# A nanobody against a charged helical surface

A surface rich in charged side chains poses a problem for any binder: each charge it covers loses contact with water and needs compensation, while the nonpolar patches in between call for a close fit. The target here, the glycine cleavage system transcriptional repressor from Metallibacterium, presents such a surface. All structures and effects on binding described below come from computer prediction, not from experiment.

Target sequence: MRSRDHAREPLLNTTAPRSGSEHYLLIQTLTPAAQSPLLALTRRVADSGCALGDARVNTLGADVSVTLLAQGAWDAVAKLETALTRMARDPDLHLVSYRSGPRQPQQHLLPYLIEVIAADRQGVLAEVLDFFAERQISIEQLGSQRYQAMQTGAEMFSAQITLGIPAELHIAALRDEFLELCDGLNLDAVMEPVKY

Starting nanobody: QVQLQESGGGLVQPGGSLRLSCTASESLEDFYIMGWYRQISGKERELVARISIARGDADYSDSVKGRFTITRDNTKNTVYLQMNSLKRGDTAVYYCNALIETDDIDLDIWGQGTQVTVSS

In silico complex, binder last:
Amino acid sequence: MRSRDHAREPLLNTTAPRSGSEHYLLIQTLTPAAQSPLLALTRRVADSGCALGDARVNTLGADVSVTLLAQGAWDAVAKLETALTRMARDPDLHLVSYRSGPRQPQQHLLPYLIEVIAADRQGVLAEVLDFFAERQISIEQLGSQRYQAMQTGAEMFSAQITLGIPAELHIAALRDEFLELCDGLNLDAVMEPVKY
Amino acid sequence: QVQLQESGGGLVQPGGSLRLSCTASESLEDFYIMGWYRQISGKERELVARISIARGDADYSDSVKGRFTITRDNTKNTVYLQMNSLKRGDTAVYYCNALIETDDIDLDIWGQGTQVTVSS
Repeated sequence: MRSRDHAREPLLNTTAPRSGSEHYLLIQTLTPAAQSPLLALTRRVADSGCALGDARVNTLGADVSVTLLAQGAWDAVAKLETALTRMARDPDLHLVSYRSGPRQPQQHLLPYLIEVIAADRQGVLAEVLDFFAERQISIEQLGSQRYQAMQTGAEMFSAQITLGIPAELHIAALRDEFLELCDGLNLDAVMEPVKY
Repeated sequence: QVQLQESGGGLVQPGGSLRLSCTASESLEDFYIMGWYRQISGKERELVARISIARGDADYSDSVKGRFTITRDNTKNTVYLQMNSLKRGDTAVYYCNALIETDDIDLDIWGQGTQVTVSS
């Protein structure tokens, strides 16, 4: 016997070998803003033995989106998946998750912030995004808002865009081209390195 | 209290196949992981394969990748281990394991084991 025979006794400490690989779970929820599950989600991540990586919380209109990247050992992620399945029984909680991975190694990217302000019109954001897409510059984060100007009541659009610019690009030339585009589109814009 | 019942072990020739089953005595609702471990005579118990109950993602030891497949049927409270291309080195007692949530702590539950013998 098997006094240490695990077939008959519960173990506080699993004897399974660890895989040694980091595993990732991407989690997203949508709820009305008053029903945000942010605190519950972060608690479940911690309770499962996962570390919380990147997180994004956005209130848009009447709703809130919560996106979390959790990482941990294979079994920690499996525990988290079960906890999320239980949370998702709430019919007012829209939750999706799937196993993901680490950020792939990339070229050296320099972080830049774009701010754009313009009179609101159809397609303004797409015109800005086309410029960077044509140059294969990816968007890291984007926020945009529509509002009325305090003094005039004019409908306005603003956006804040974080880019990763490949270090081999001539950034001063890129900035000049972008600002020229914005001037031709009647957009007020700045393009600055992200400050730390 | 949760119990695990294994079945499907036996004697098989090298290159042959067996399918193990493990049935839990209750719903898998509180189960995180089920899987199979084996104990080769004279060695420590080692992971063979495990599956997340919620999503069905599987994890395999390197020694069985490509030959063994773990699946689950949550409606029958059962996980299966399909063992193909069996080798003499696969001879072992195979134990079903489950990690379950209880009120206070996570709990490992073990079956009694089923013998698999691969012999020419």

Numbering runs sequentially along each chain and follows no antibody scheme. At the outset, the binder's CDR1 lies along the target helix from W74 to R89, and CDR2 meets the target's W74, E81 and R99. Acidic residues in CDR3 pair with the target's K79 and R86. Each mutant is made from, and compared with, the best design so far, called the working design.

## CDR2 beside the target's W74, E81 and R99

The substitution R50→I in CDR2 gives a mutant that is far inferior by the score. The binder's arginine lies against the target's W74, whereas with isoleucine no reliable binding arrangement emerges. A long, cationic side chain suits the face of an indole ring, and a short, branched hydrocarbon may be unable to replace it.

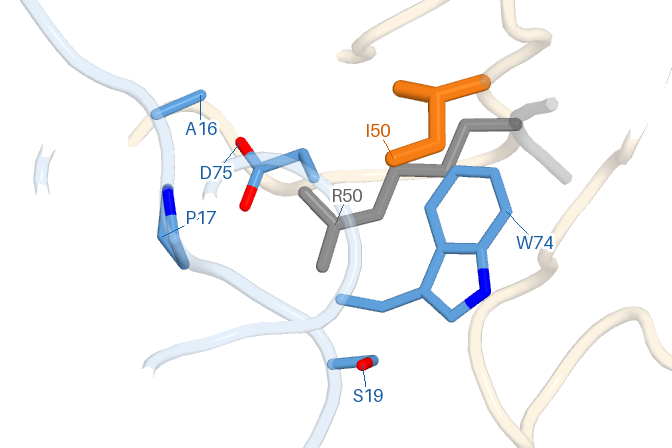
R50→I near the target's W74 and D75, with the old side chain in gray, the new one in orange and target residues in blue. The close-ups each come from a single predicted structure, whose polar contacts are dashed; the text counts only contacts that most of the models share.

With R55→N, also in CDR2, predicted affinity is essentially unchanged. Arginine rests on the target's E81 and hydrogen-bonds to the backbone of its S97. Asparagine instead hydrogen-bonds to E81 as the binder shifts, apparently an even exchange. The working design keeps R55.

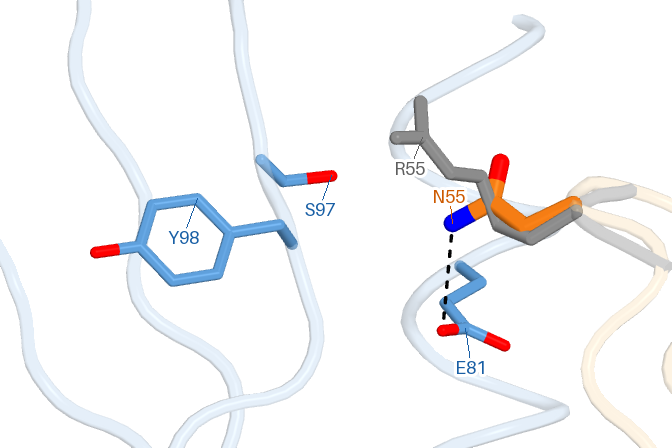
R55→N beside the target's E81, S97 and Y98.

The nearby substitution D57→Y is expected to make a stronger binder. Aspartate forms a salt bridge with the target's R99 but also sits close to the like charge of E81. Tyrosine packs against both and hydrogen-bonds to the R99 backbone, while a shift in position lets the backbone of the binder's F31 bond to the target's T82. Added packing and less repulsion plausibly outweigh the lost ion pair in this setting. Y57 enters the working design.

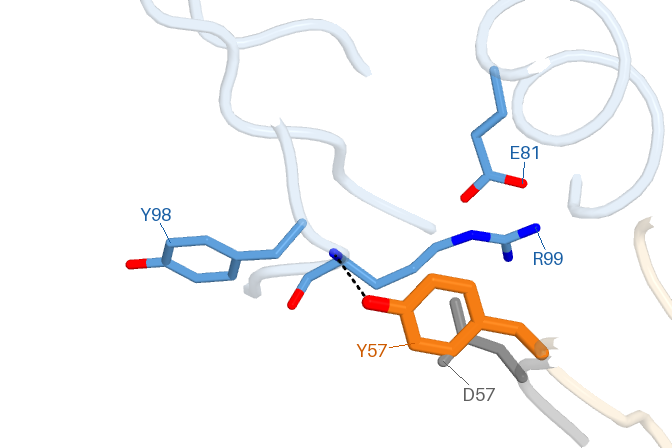
D57→Y with the target's E81, Y98 and R99.

When the same position undergoes Y57→S, predicted affinity is lower. Serine still touches the target's R99, but gives up the backbone hydrogen bond and the contact with E81. The binder moves, losing the F31 bond and the packing of its E29 and S52 on the target's R89 and A78. Since serine is also uncharged, removing charge alone seems not to account for tyrosine's advantage, and Y57 stays.

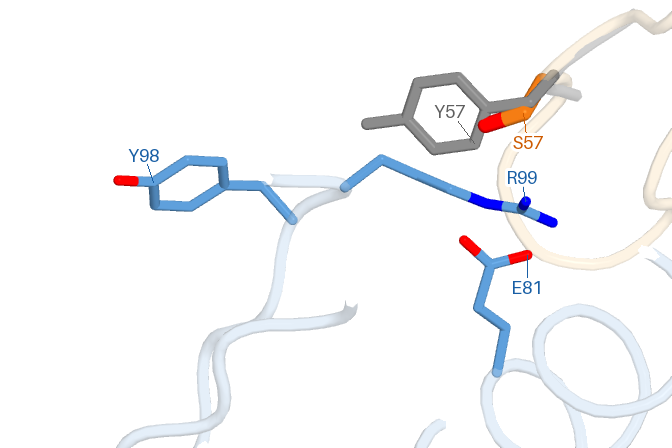
Y57→S with the target's E81, Y98 and R99.

A mutant combining I51→P, S52→Y and A58→S in CDR2 is expected to be a much weaker binder. In the working design, I51 and A58 only graze the target's W74, while S52 nestles against W74 and A78 and hydrogen-bonds to E81. The mutant has no dependable placement. Tyrosine may crowd the site, or proline may distort the backbone, but their effects cannot be separated.

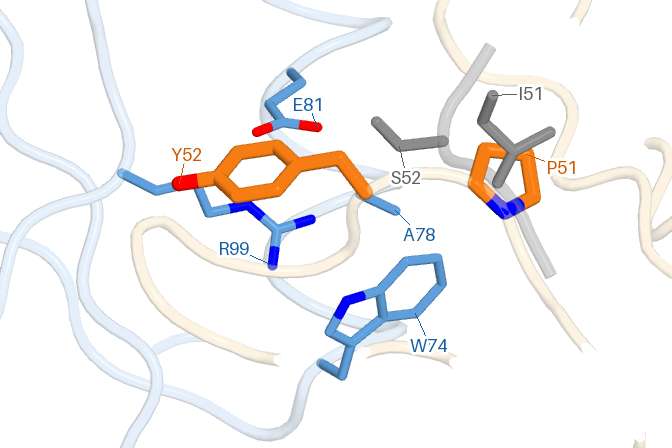
S52→Y and I51→P, overlaid on the earlier design's pose, near the target's W74, A78, E81 and R99.

## The three loops along the target helix

Together, A54→Y and R55→N in CDR2 and E101→W in CDR3 prove inferior by the score. Alanine touches the target's E81 and T82, whereas tyrosine touches E81 and T85; N55 again bonds to E81. Tryptophan trades a salt bridge with the target's R86 for a backbone hydrogen bond to it and packing on D47, S48, K79 and A83.

As the binder shifts, its T102 reaches the target's R86 and its D103 pairs with R44, but S52 loses A78 and its bond to E81, and Y57 leaves E81. The CDR3 gains may fail to repay the disturbance in CDR2. The mutant is set aside.

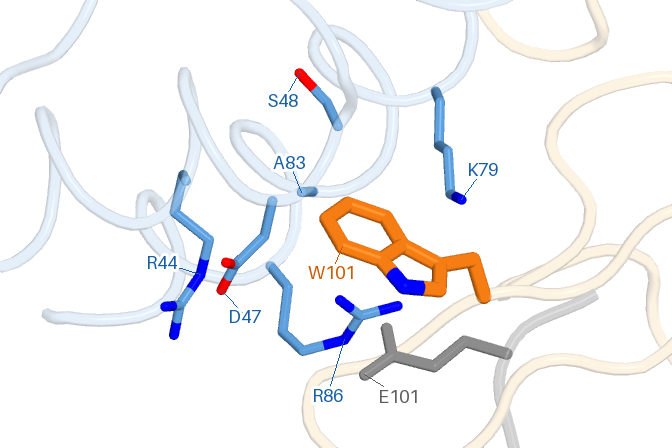
E101→W among the target's R44, D47, S48, K79, A83 and R86.

Predicted affinity is much lower for the CDR2 combination A54→P, R55→N and Y57→H. Proline keeps the target's T82 but loses E81, asparagine bonds to E81, and histidine only brushes W74, E81 and R99, where tyrosine sat firmly on the last two. In the altered pose, the binder's E101 gains a salt bridge to R44 and packing on R86, while the F31 bond and the S52 contact with A78 disappear. R55→N alone is neutral, so suspicion falls on the other two substitutions.

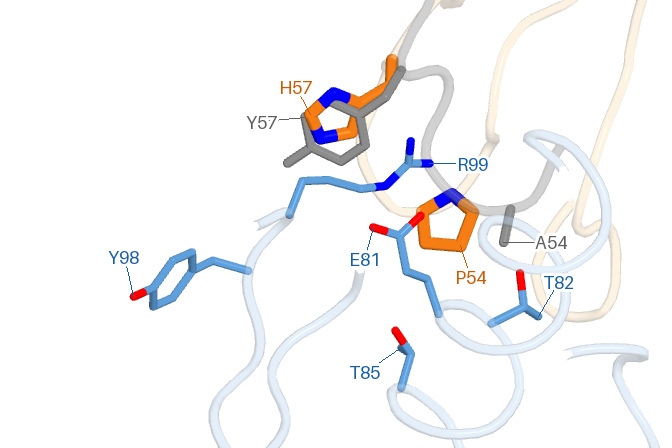
Y57→H and A54→P near the target's E81, T82, T85 and R99.

In CDR1, Y32→G yields a mutant expected to bind far more weakly. The tyrosine covers the target's K79 and T82, whereas glycine hardly reaches T82. The binder slides: its D30 switches partners from the target's R86 to R89, R55 gains a hydrogen bond to S97, and F31 loses its bond. The ring probably supplies both packing and a brace for the loop, so it is retained.

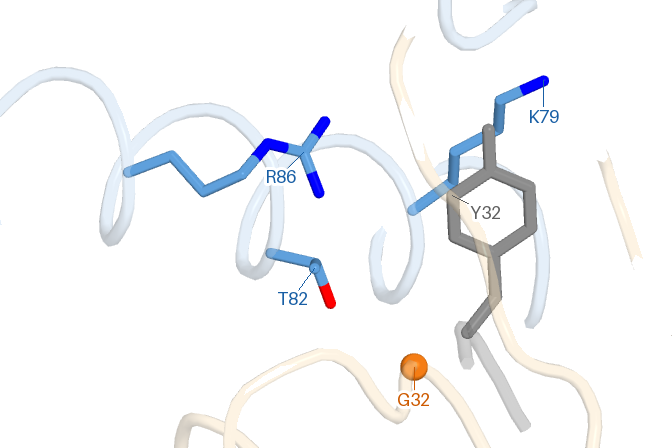
Y32→G beside the target's K79, T82 and R86.

## Around the target's W74 and A78

The CDR2 substitution I51→T is neither superior nor inferior by the score. Both side chains have only marginal contact with the target's W74, so the added hydroxyl presumably matters little to the interface. I51 remains.

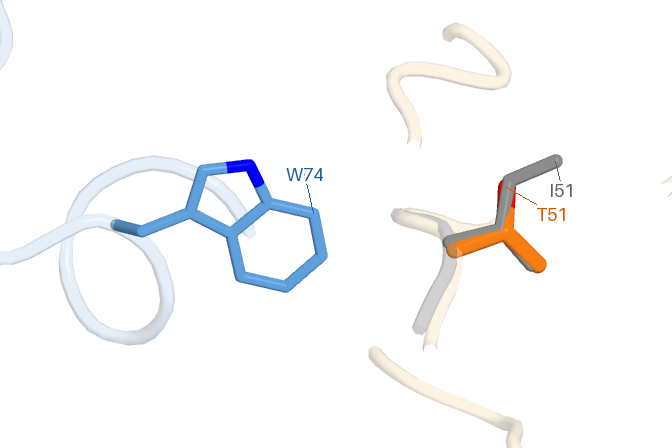
I51→T near the target's W74.

Next door, R50→Y leads to much lower predicted affinity. Arginine packs on the target's W74, albeit near the like charge of R18, and tyrosine leaves the complex without a credible pose. Neither an aliphatic nor an aromatic replacement serves, which suggests that arginine's reach and charge together matter here.

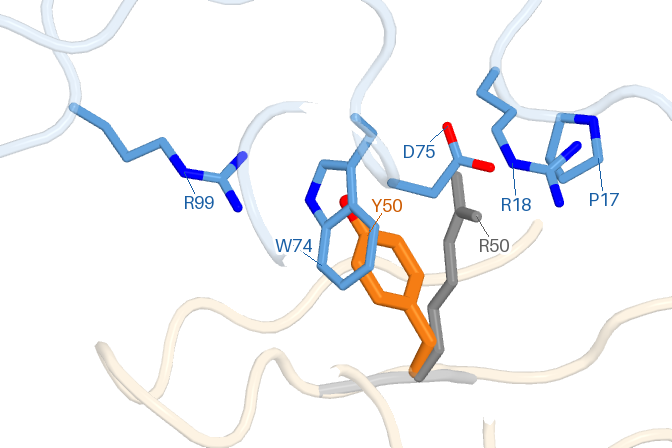
R50→Y, overlaid on the earlier design's pose, near the target's R18, W74 and D75.

The mutant with S52→A in CDR2 is superior by the score. Alanine preserves the packing on the target's W74 and A78 but gives up serine's hydrogen bond to E81. The binder resettles, and its E101 gains a salt bridge with the target's R44. A methyl group may suit this snug, largely nonpolar spot, though the distant ion pair could also contribute. A52 is carried forward.

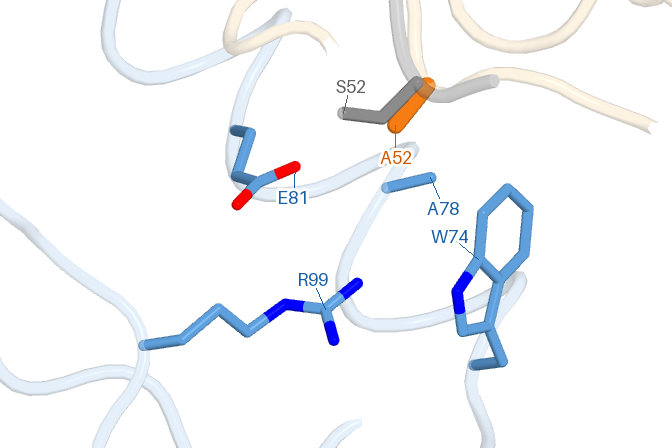
S52→A with the target's W74, A78 and E81.

After A58→T in CDR2, predicted affinity stays about level. Either residue scarcely meets the target's W74, yet the pose changes. The binder's D30 backbone bonds to the target's R86 and its L99 touches K79, while Y32 leaves A78 and E101 leaves R44 and K79. These exchanges seem to cancel, and A58 is kept.

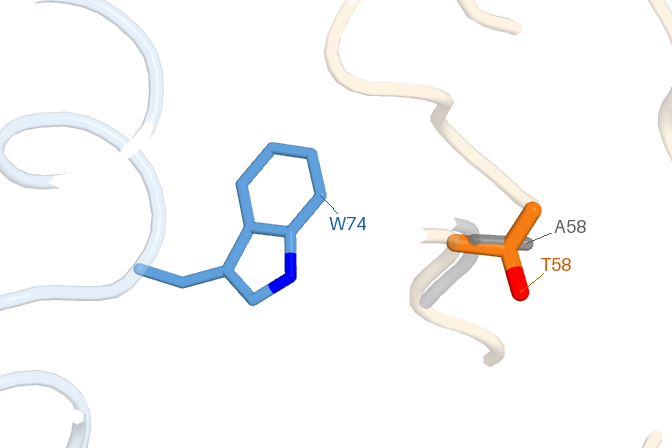
A58→T near the target's W74, with the old binder overlaid on the new pose.

Making A52→L, A54→S and R55→N together in CDR2 gives a design far inferior by the score. The two alanines fit against the target's W74 and A78 and its E81 and T82, respectively, and R55 reaches E81 and S97. No convincing complex is modelled for the mutant. Crowding by leucine would echo the earlier mutant containing Y52, but neither bulky residue is tested alone.

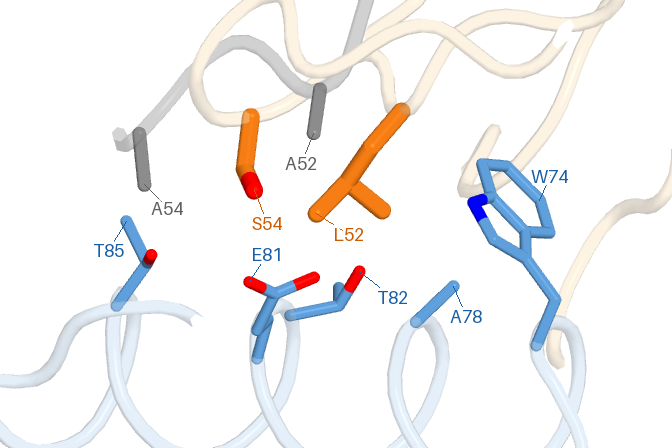
A52→L and A54→S near the target's W74, A78, E81 and T82.

## CDR3 and the loops beside it

The combination of R55→S and Y57→D in CDR2 with L99→K in CDR3 has higher predicted affinity. Serine replaces arginine's contacts with a hydrogen bond to the target's E81. Aspartate gives up tyrosine's E81 packing and backbone bond, but restores the salt bridge with the target's R99 and, in a shifted pose, hydrogen-bonds to W74. Neither leucine nor lysine at binder position 99 makes a lasting contact.

Aspartate is thus the starting residue returned to new surroundings, where it no longer shows the close approach to E81. That may help, although no single substitution can be credited. All three join the working design.

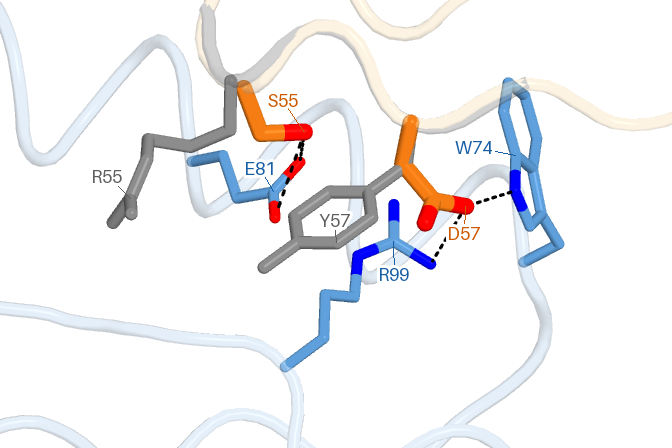
Y57→D and R55→S near the target's W74, E81 and R99, with the old binder overlaid on the new pose.

With I33→F in CDR1, R50→Y in CDR2 and D106→I in CDR3, the mutant is expected to be a far weaker binder. The substitutions replace residues that pack on the target's W74, D75 and A78 or pair with its K79, and no trustworthy pose remains. R50→Y has this effect alone in an earlier design, so little can be learned about the other two.

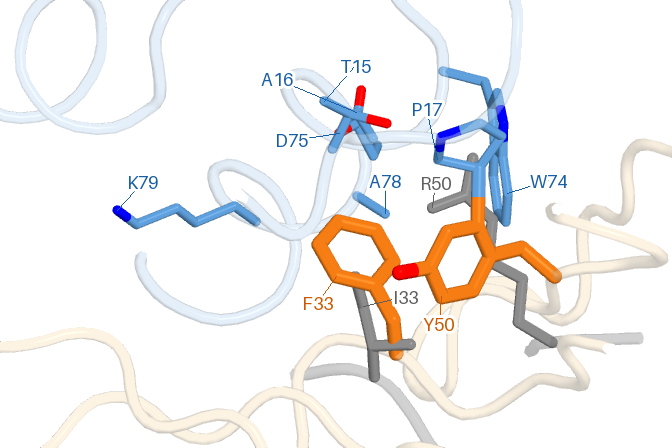
I33→F and R50→Y near the target's W74, D75, A78 and K79.

Combining A52→S in CDR2 with D104→G and L107→Q in CDR3 leaves predicted affinity much the same. Serine keeps the packing on the target's W74 and A78 and regains its bond to E81. Neither CDR3 position has a steady contact before or after, though the binder shifts and its E101 backbone bonds to the target's R86. Alanine's earlier advantage may depend on context or be offset here. The working design stands.

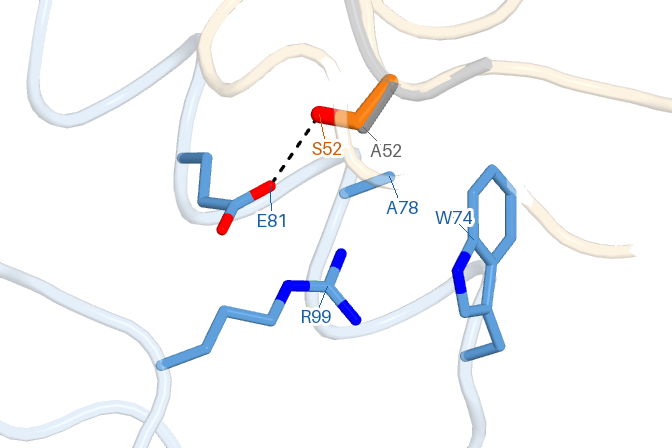
A52→S with the target's W74, A78 and E81.

## The interface as a whole

The best design overall carries S52→A, R55→S and L99→K relative to the start. Its predicted affinity is much higher, and its interface is modelled with confidence.

Final nanobody: QVQLQESGGGLVQPGGSLRLSCTASESLEDFYIMGWYRQISGKERELVARIAIASGDADYSDSVKGRFTITRDNTKNTVYLQMNSLKRGDTAVYYCNAKIETDDIDLDIWGQGTQVTVSS

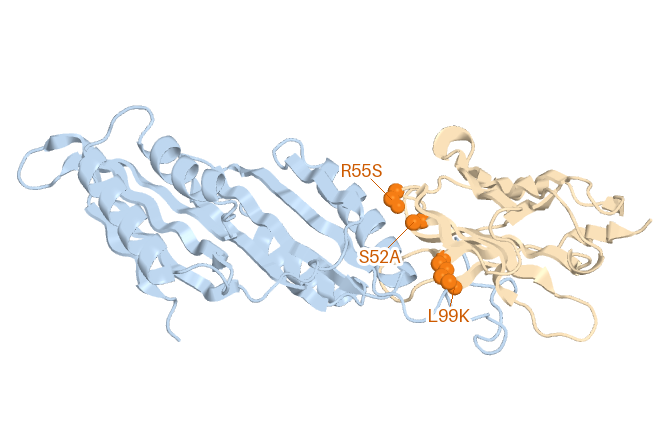
The final complex, with the target in pale blue, the binder in pale orange and side chains differing from the start as orange spheres.

The predictions favor a closely fitted center on the target's W74 and A78, with arginine at binder position 50 and a small residue, alanine or serine, at 52. Beside these, the binder's Y32 supplies a ring over the target's K79 and T82. I33 and A54 complete the packing, though neither is varied alone.

At the edge, the predictions favor a polar group at binder position 55 that can reach the target's E81. Position 57 does best when it engages the target's R99 through either tyrosine's ring or aspartate's charge, depending on its surroundings. The binder's acidic E29, D30, D59, E101 and D106 meet the target's basic R89, R86, R18, R44 and K79, although their individual worth is untested.

The changes to avoid are replacing R50, stripping away the Y32 ring and putting serine in place of Y57. On the weaker evidence of combined substitutions, the predictions also disfavor bulk at binder positions 52 and 54 and proline in CDR2.